Engineer: The target is single-stranded DNA-binding protein: MSTHFVGEGNIGSAPDYREFPNGNDEPRRLLRLNVYFDNPIPKKDGEFEDRGGFWAPVELWHRDADHWKDLYQKGMRVLVEGRTVKDEWEDADDNERTTFKIEARRIGILPYRIQAVTLSARTLEPEAAVPPPKETKGTKAPKETKAKG

The starting design is a 73-residue minibinder: NSFELGGYTVYYTVKKIDDNGNYELVSTLVDKDGNTSTAVFDIVLDPDDTEEDLKKMIYYYIRFFIFFVKLFQ

Structure prediction before any mutation:
């Protein structure tokens, strides 16, 4: 069972990064965050009252999560878009276990506490003297042969 | 450990899993008709988090649990 989720909150712990084998393919990469999703309600005097938020585990599966674990930090404010997920399994003693989590599609960083941002450089002309690859035989399609019958 | 929240009687236990700040929260919600729901959450504390931070995390994970259960009743 899942439902679309959008929420704004603060990252509350150091990111947890994990890799899982994926046969002969690149590993599946998971970034886990604990996020406090607040519910601030403005008061008439211009102050805010928290109507009771919640902590939720937020999981993000992404090929670049191994890099992104160093970008998301405790204390950042984020906008999370994804879905709520009920996860069920049997443990080693055959007991049913249940948990609830948010599987994020996107986690946007809001800049409230960011002093500076440095973007990756754009691709530039190659300047290293890397030996050029040897020219290989041209592209070969499998030999088309259908013995006519 | 039990308390009332959101129309439920809430029971929970917390078990320390390792020395790396990992804890397991197991919580059961009991509604007014006696129906129960049970969920497990992994809690991770950073090295500078306190026991008071753990208590806050427990409470707010249970609020998430209640939020989820009410969403799909």
């Amino acid at each position: 069972m899942s439902t679309h989720f959008v929420g704004e909150g603060n990252i509350g712990s150091a990111p947890d990064y994990r890799e899982f084998p994926n046969g002969n393919d690149e590993p599946r990469r998971l970034l886990r965050l604990n996020v406090y999703f607040d519910n601030p309600i403005p008061k008439k005097d211009g102050e805010f009252e928290d109507r009771g938020g919640f902590w939720a585990p937020v999981e993000l599966w992404h090929r670049d999560a191994d890099h992104w674990k160093d970008l998301y930090q405790k204390g950042m404010r984020v906008l999370v878009e994804g879905r709520t997920v009920k996860d069920e399994w049997e443990d080693a003693d055959d007991n049913e276990r249940t948990t609830f989590k948010i599987e994020a599609r996107r986690i946007g960083i809001l800049p409230y506490r960011i002093q500076a941002v440095t973007l990756s450089a754009r691709t530039l002309e190659p300047e290293a003297a890397v030996p050029p690859p040897k020219e290989t035989k041209g592209t070969k399609a499998p030999k088309e042969t259908k013995a006519k019958g | 450990n039990s308390f009332e929240l959101g129309g439920y009687t809430v029971y929970y236990t917390v078990k320390k899993i390792d020395d790396n700040g990992n804890y397991e929260l197991v919580s059961t919600l009991v509604d007014k008709d006696g129906n129960t729901s049970t969920a497990v959450f992994d809690i991770v504390l950073d090295p500078d988090d306190t026991e008071e931070d753990l208590k806050k995390m427990i409470y707010y994970y249970i609020r998430f649990f209640i939020f989820f259960v009410k969403l799909f009743q």

How does it sit?

Analyst: The binder's helix lies across target Phe54, Trp55 and Phe100, while its fourth strand pairs with the target backbone at Thr98. Acidic binder residues form salt bridges with target Arg32, Lys74 and Arg97. All structures and mutation effects here are computed predictions, not measurements.

Engineer: The start is our first reference. Binder Tyr61, in the helix, hydrogen-bonds to target Asn34 and rests against Trp55, Ala56 and Pro57. Claim: Y61T makes a better binder. Agree or disagree?

Analyst: Agree, it is predicted to bind better and becomes the reference. Threonine only grazes target Trp55, so the bulky tyrosine may cost more in crowding than its contacts repay.

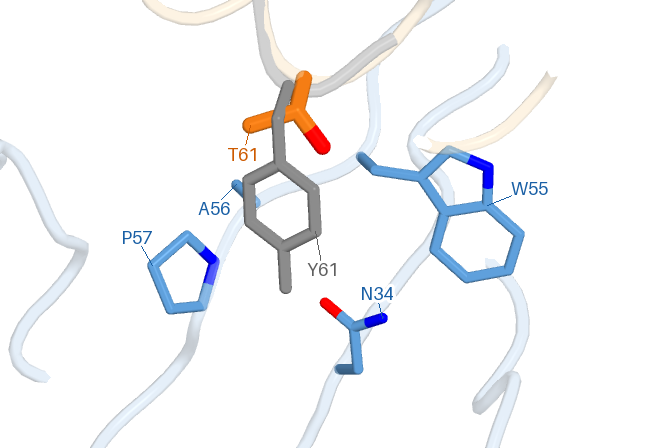
Y61T, with the old side chain gray, the new one orange, and target Asn34, Trp55, Ala56 and Pro57 blue. Only one of the repeated predictions is pictured each time, with dashes for its possible hydrogen bonds; the text goes by what most predictions agree on, which may be fewer bonds.

Engineer: Binder Val44, on the fourth strand, brushes target Ser13 and Asn34. Does V44L undermine the reference?

Analyst: No, it keeps pace in the prediction, and valine stays. Leucine finds no lasting contact, suggesting this position contributes little.

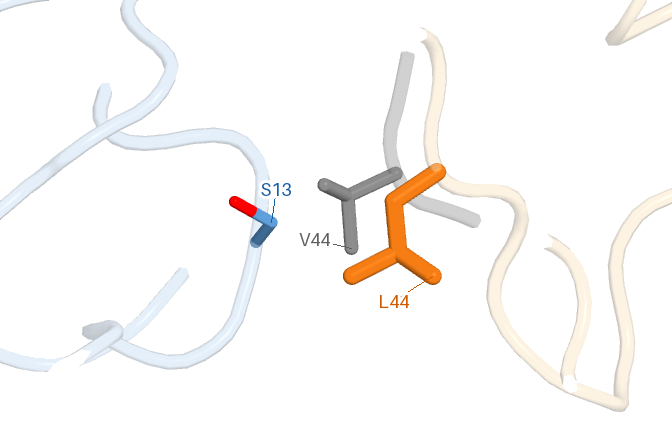
V44L beside target Ser13.

Engineer: Binder Phe64, in the helix, nestles among target Phe54, Ala56, Pro57, Phe100, Lys101 and Ile102. Would F64Y outcompete the reference?

Analyst: No, it is predicted to lose badly. No reliable bound arrangement emerges; this largely nonpolar pocket probably cannot accommodate the added hydroxyl.

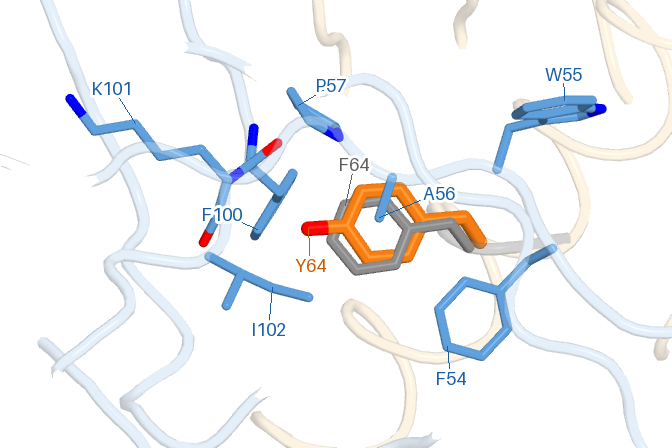
F64Y among target Phe54, Pro57, Phe100 and Ile102.

Engineer: Does F64H, in that same pocket, bind more tightly than the reference?

Analyst: No, predicted binding is far weaker, again without a dependable pose. Histidine's smaller, polar ring likely fills the pocket poorly and is costly to remove from water.

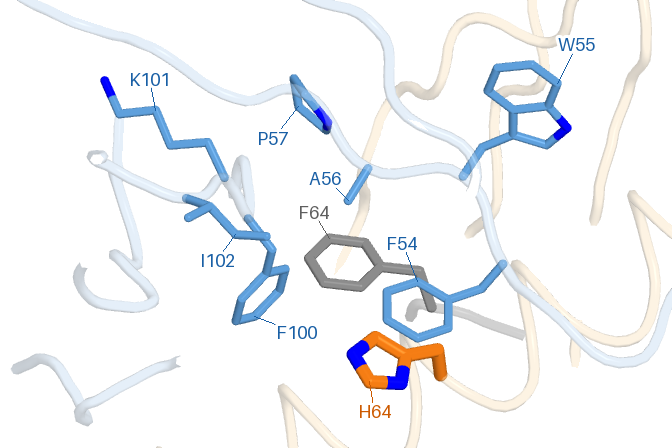
F64H among target Phe54, Pro57, Phe100 and Ile102.

Engineer: Next along the binder's helix, Phe65 leans on target Phe100. Does F65I make the binder stickier?

Analyst: No, it is modelled as less sticky. Isoleucine still meets target Phe100, and binder Phe41 gains contact with target Pro57, but a branched side chain may fit here less well than a flat ring.

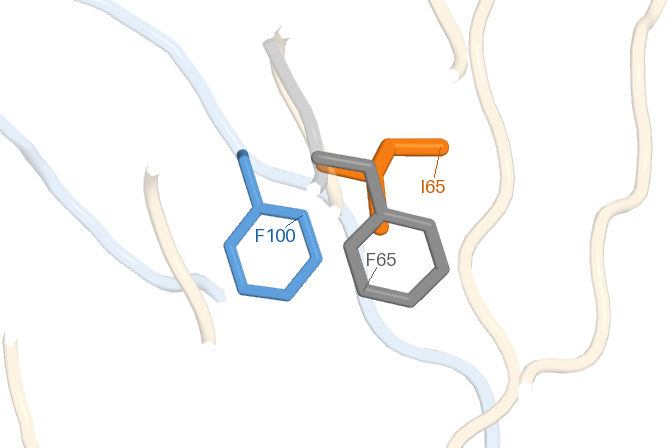
F65I beside target Phe100.

Engineer: Is F65H, at that same contact, a poorer binder than the reference?

Analyst: No, it is predicted to be far better, and joins Y61T in the reference. Histidine keeps the contact with target Phe100, while binder Leu71 gains one with target Thr84. Perhaps a smaller, more polar ring suits this spot while preserving flat packing.

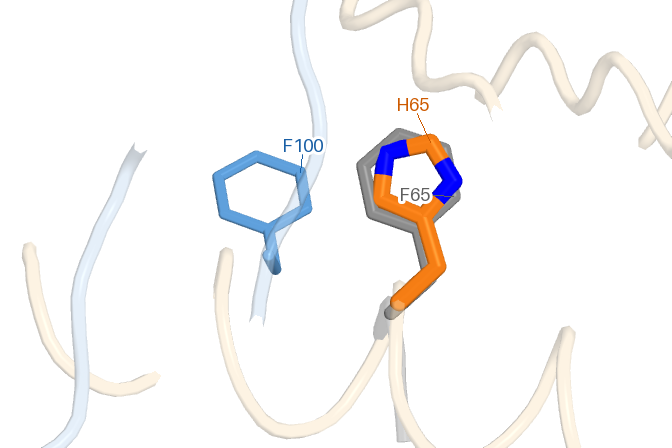
F65H beside target Phe100.

Engineer: The binder's helical Tyr60 lies against target Tyr36, Gly53, Phe54 and Trp55, sharing a backbone hydrogen bond with the last. Claim: Y60F binds better. Agree or disagree?

Analyst: Disagree; it is predicted to be about equal, so tyrosine stays. Phenylalanine keeps those contacts, suggesting the hydroxyl is dispensable. Binder Arg63 loses a salt bridge to target Asp50 without evident cost.

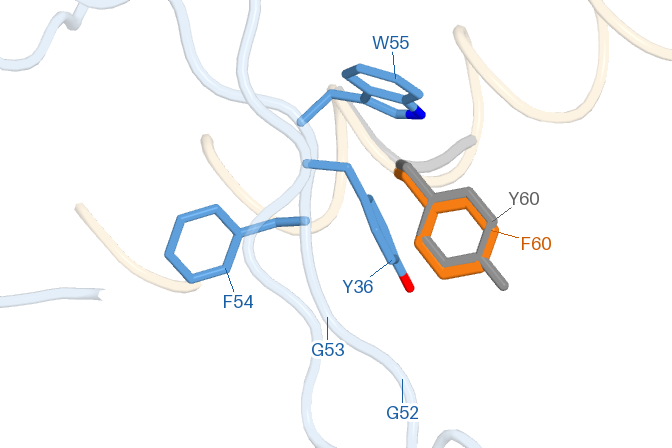
Y60F with target Tyr36, Gly53, Phe54 and Trp55.

Engineer: Lys70, in the binder's helix, forms a salt bridge with target Glu49. Does K70Y undermine the reference?

Analyst: Yes, it weakens predicted binding. Tyrosine makes no stable contact, and binder Arg63 loses its salt bridge and hydrogen bond to target Asp50. Removing a positive charge near this acidic stretch is a plausible cause.

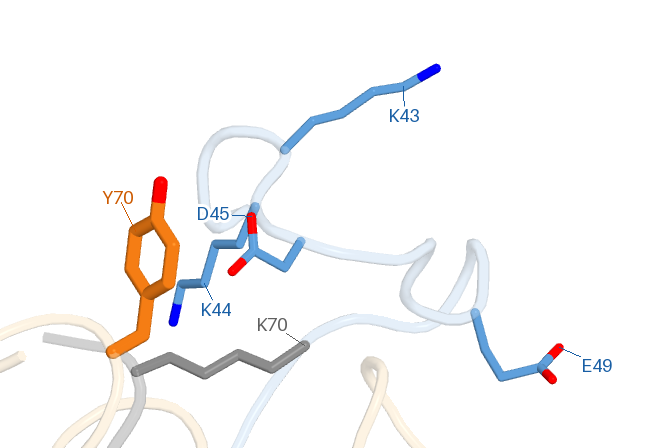
K70Y with target Lys43, Lys44, Asp45 and Glu49.

Engineer: Binder Thr38, on the fourth strand, just reaches target Thr98. Would T38L outcompete the reference?

Analyst: No, it is expected to lose by a wide margin. Leucine makes the same glancing contact, and binder Arg63 loses its hydrogen bond to the backbone of target Asp50. The contacts do not explain so large a drop.

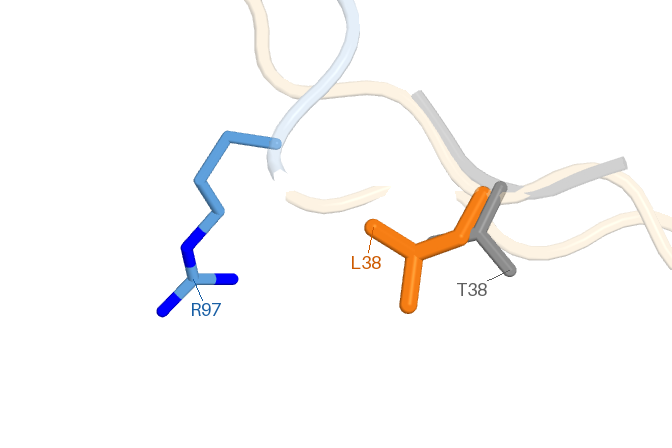
T38L near target Arg97.

Engineer: Binder Phe68, in the helix, covers target Thr84, Val85, Lys86 and Phe100. Does F68M bind more tightly?

Analyst: Yes, far more tightly in the prediction, and it is carried into the reference. Methionine retains only target Thr84 and Phe100, so its flexible chain may simply fit better than a rigid ring. The gain comes despite binder Arg63 losing its hydrogen bond to target Asp50.

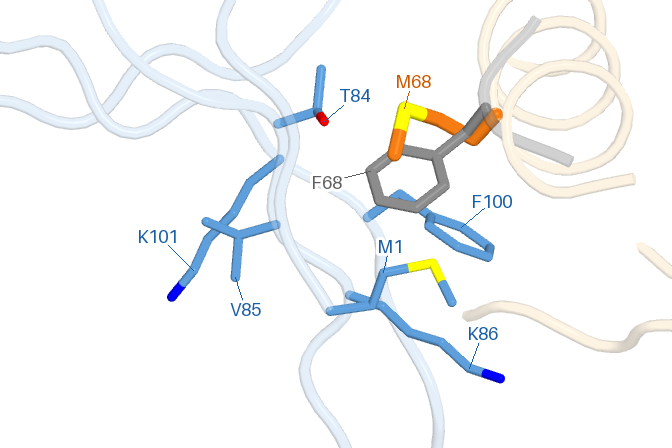
F68M with target Thr84, Val85, Lys86 and Phe100.

Engineer: Met57, earlier in the binder's helix, rests on target Trp55. Does M57V make the binder stickier?

Analyst: No, it is modelled as about equally sticky, and methionine stays. Valine also reaches target Trp55, so a smaller nonpolar group seems sufficient.

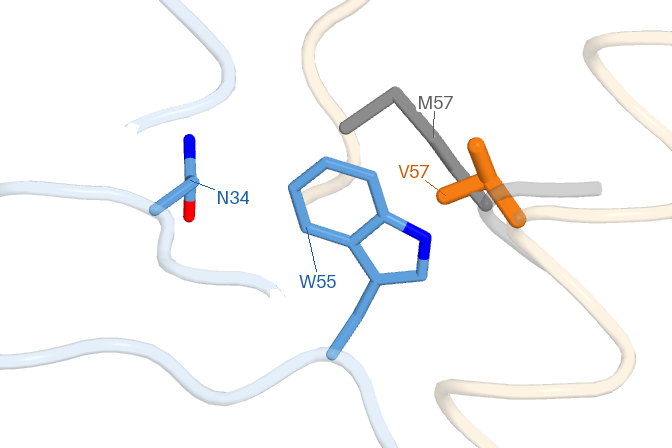
M57V with target Asn34 and Trp55.

Engineer: Binder Leu71, near the helix's end, touches target Thr3 and Thr84. Is L71K a poorer binder?

Analyst: No, it is predicted to be equivalent, and leucine stays. Lysine keeps only target Thr84, where its hydrocarbon stem may substitute for leucine.

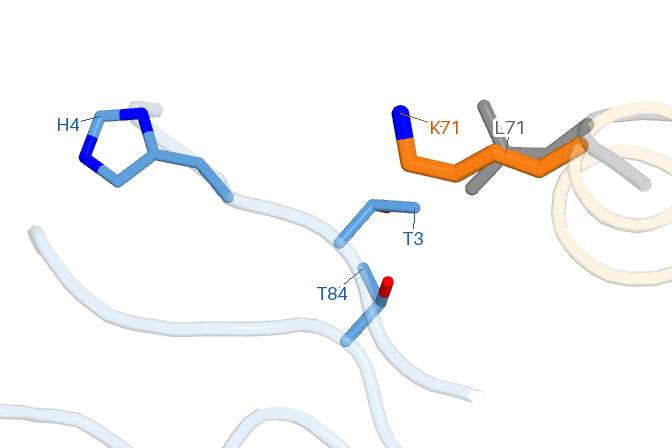
L71K with target Thr3, His4 and Thr84.

Engineer: Back to binder Tyr60, against target Tyr36 and Gly53 through Trp55. Claim: Y60M improves on the reference. Agree or disagree?

Analyst: Disagree; computed binding is about equal, leaving the reference unchanged. Methionine loses target Gly53 but keeps the three aromatic neighbours and the backbone bond, so a ring appears unnecessary here. Binder Phe72 also gains contact with target Thr84.

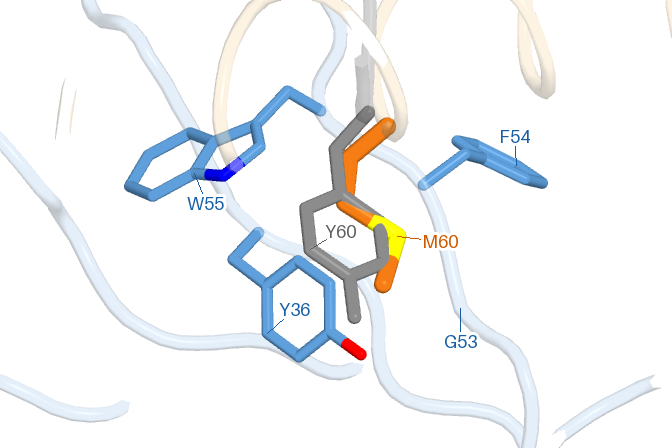
Y60M with target Tyr36, Gly53, Phe54 and Trp55.

Engineer: Binder Phe41, on the fourth strand, meets target Phe100. Does F41T undermine the reference?

Analyst: No, it is predicted to keep pace, though it is not adopted. Threonine touches target Pro57 instead, and binder Val44 settles against target Ser13, possibly offsetting the lost ring.

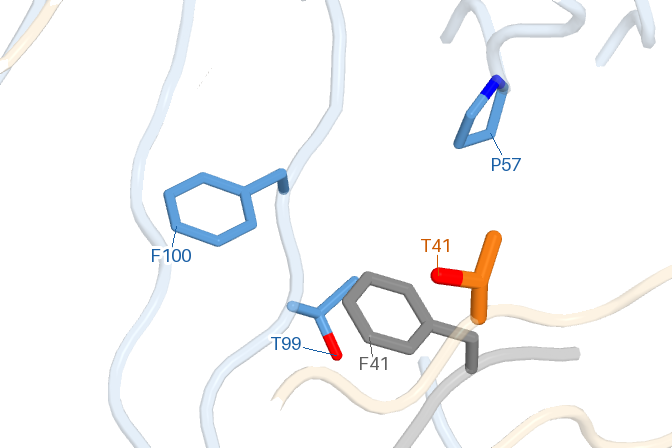
F41T with target Pro57, Thr99 and Phe100.

Engineer: Would Y60L, replacing the binder's tyrosine beside target Tyr36, Gly53, Phe54 and Trp55, outcompete the reference?

Analyst: Plausibly not; the predictions are evenly matched, so tyrosine stays. Leucine keeps the same contacts as methionine, which suggests that sizeable hydrophobic side chains are interchangeable here.

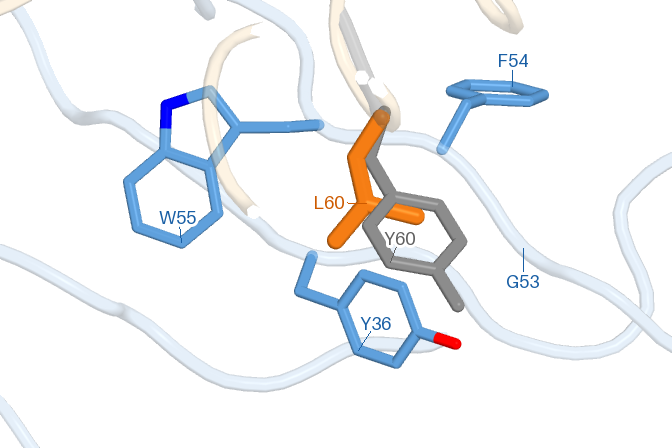
Y60L with target Tyr36, Gly53, Phe54 and Trp55.

Engineer: Asp49, in a binder loop, forms a salt bridge with target Lys74. Does D49N bind more tightly?

Analyst: No, predicted binding is essentially unchanged, and aspartate stays. Asparagine has no persistent contact, but binder Asp46 also pairs with target Lys74, perhaps making a second bridge redundant.

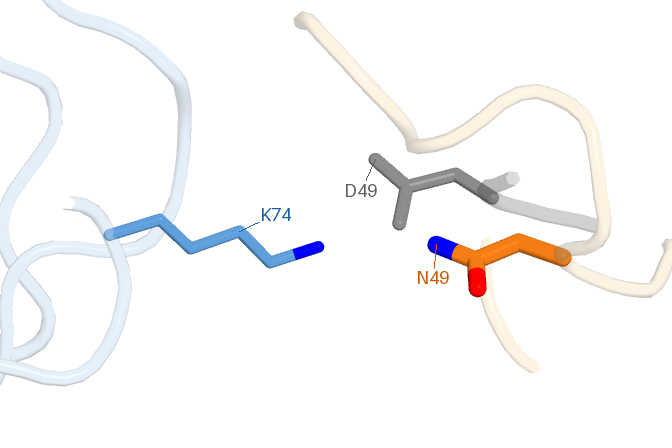
D49N beside target Lys74.

Engineer: Binder Phe64 occupies the pocket lined by target Phe54, Pro57 and Phe100. Does F64Q make the binder stickier?

Analyst: No, it is predicted to be far less sticky, with no trustworthy placement on the target. As with tyrosine and histidine, the likely problem is a polar group in a greasy pocket.

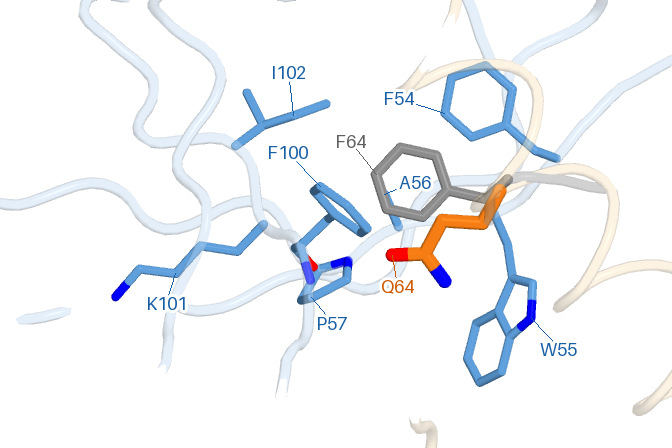
F64Q among target Phe54, Pro57, Phe100 and Ile102.

Engineer: Arg63, in the binder's helix, touches target Gly52 and hydrogen-bonds to the loop backbone there and at Gly53. Is R63Q a poorer binder?

Analyst: No, it is computed to be equivalent, and arginine stays. Glutamine keeps the bond to target Gly53, so a neutral hydrogen-bond donor appears adequate.

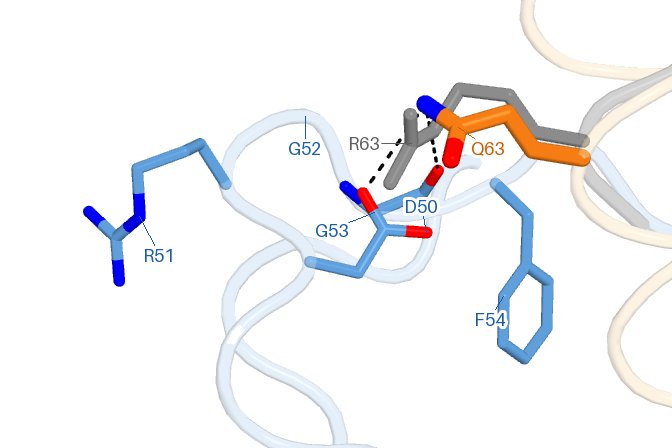
R63Q with target Asp50, Arg51, Gly52, Gly53 and Phe54.

Engineer: Which design is best overall?

Analyst: Y61T+F65H+F68M, which is predicted to bind far better than the start and has a confidently modelled interface: NSFELGGYTVYYTVKKIDDNGNYELVSTLVDKDGNTSTAVFDIVLDPDDTEEDLKKMIYYTIRFHIFMVKLFQ

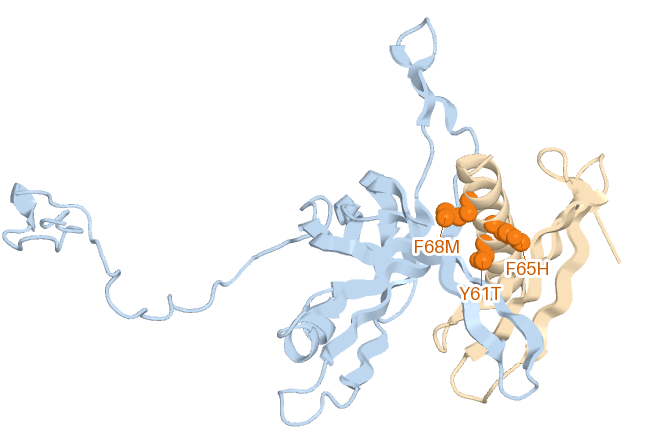
The final complex, with the target pale blue, the binder pale orange, and the side chains of Y61T+F65H+F68M as orange spheres.

Engineer: What does this target want from a binder?

Analyst: The predictions favor a helix lying over target Phe54, Trp55 and Phe100, beside a strand that pairs through binder Val40. The apparent anchor is binder Phe64. Around it, they favor small threonine at binder position 61, histidine's compact ring at 65 and flexible methionine at 68. Fit seems to matter more than bulk.

Binder position 60 accepts either aromatic or aliphatic hydrophobic side chains, and 63 accepts a neutral donor. Positions 41, 44, 49, 57 and 71 each tolerate the one substitution tried. The predictions argue against polar groups at binder position 64, isoleucine at 65, leucine in place of Thr38, and trading Lys70's charge for tyrosine.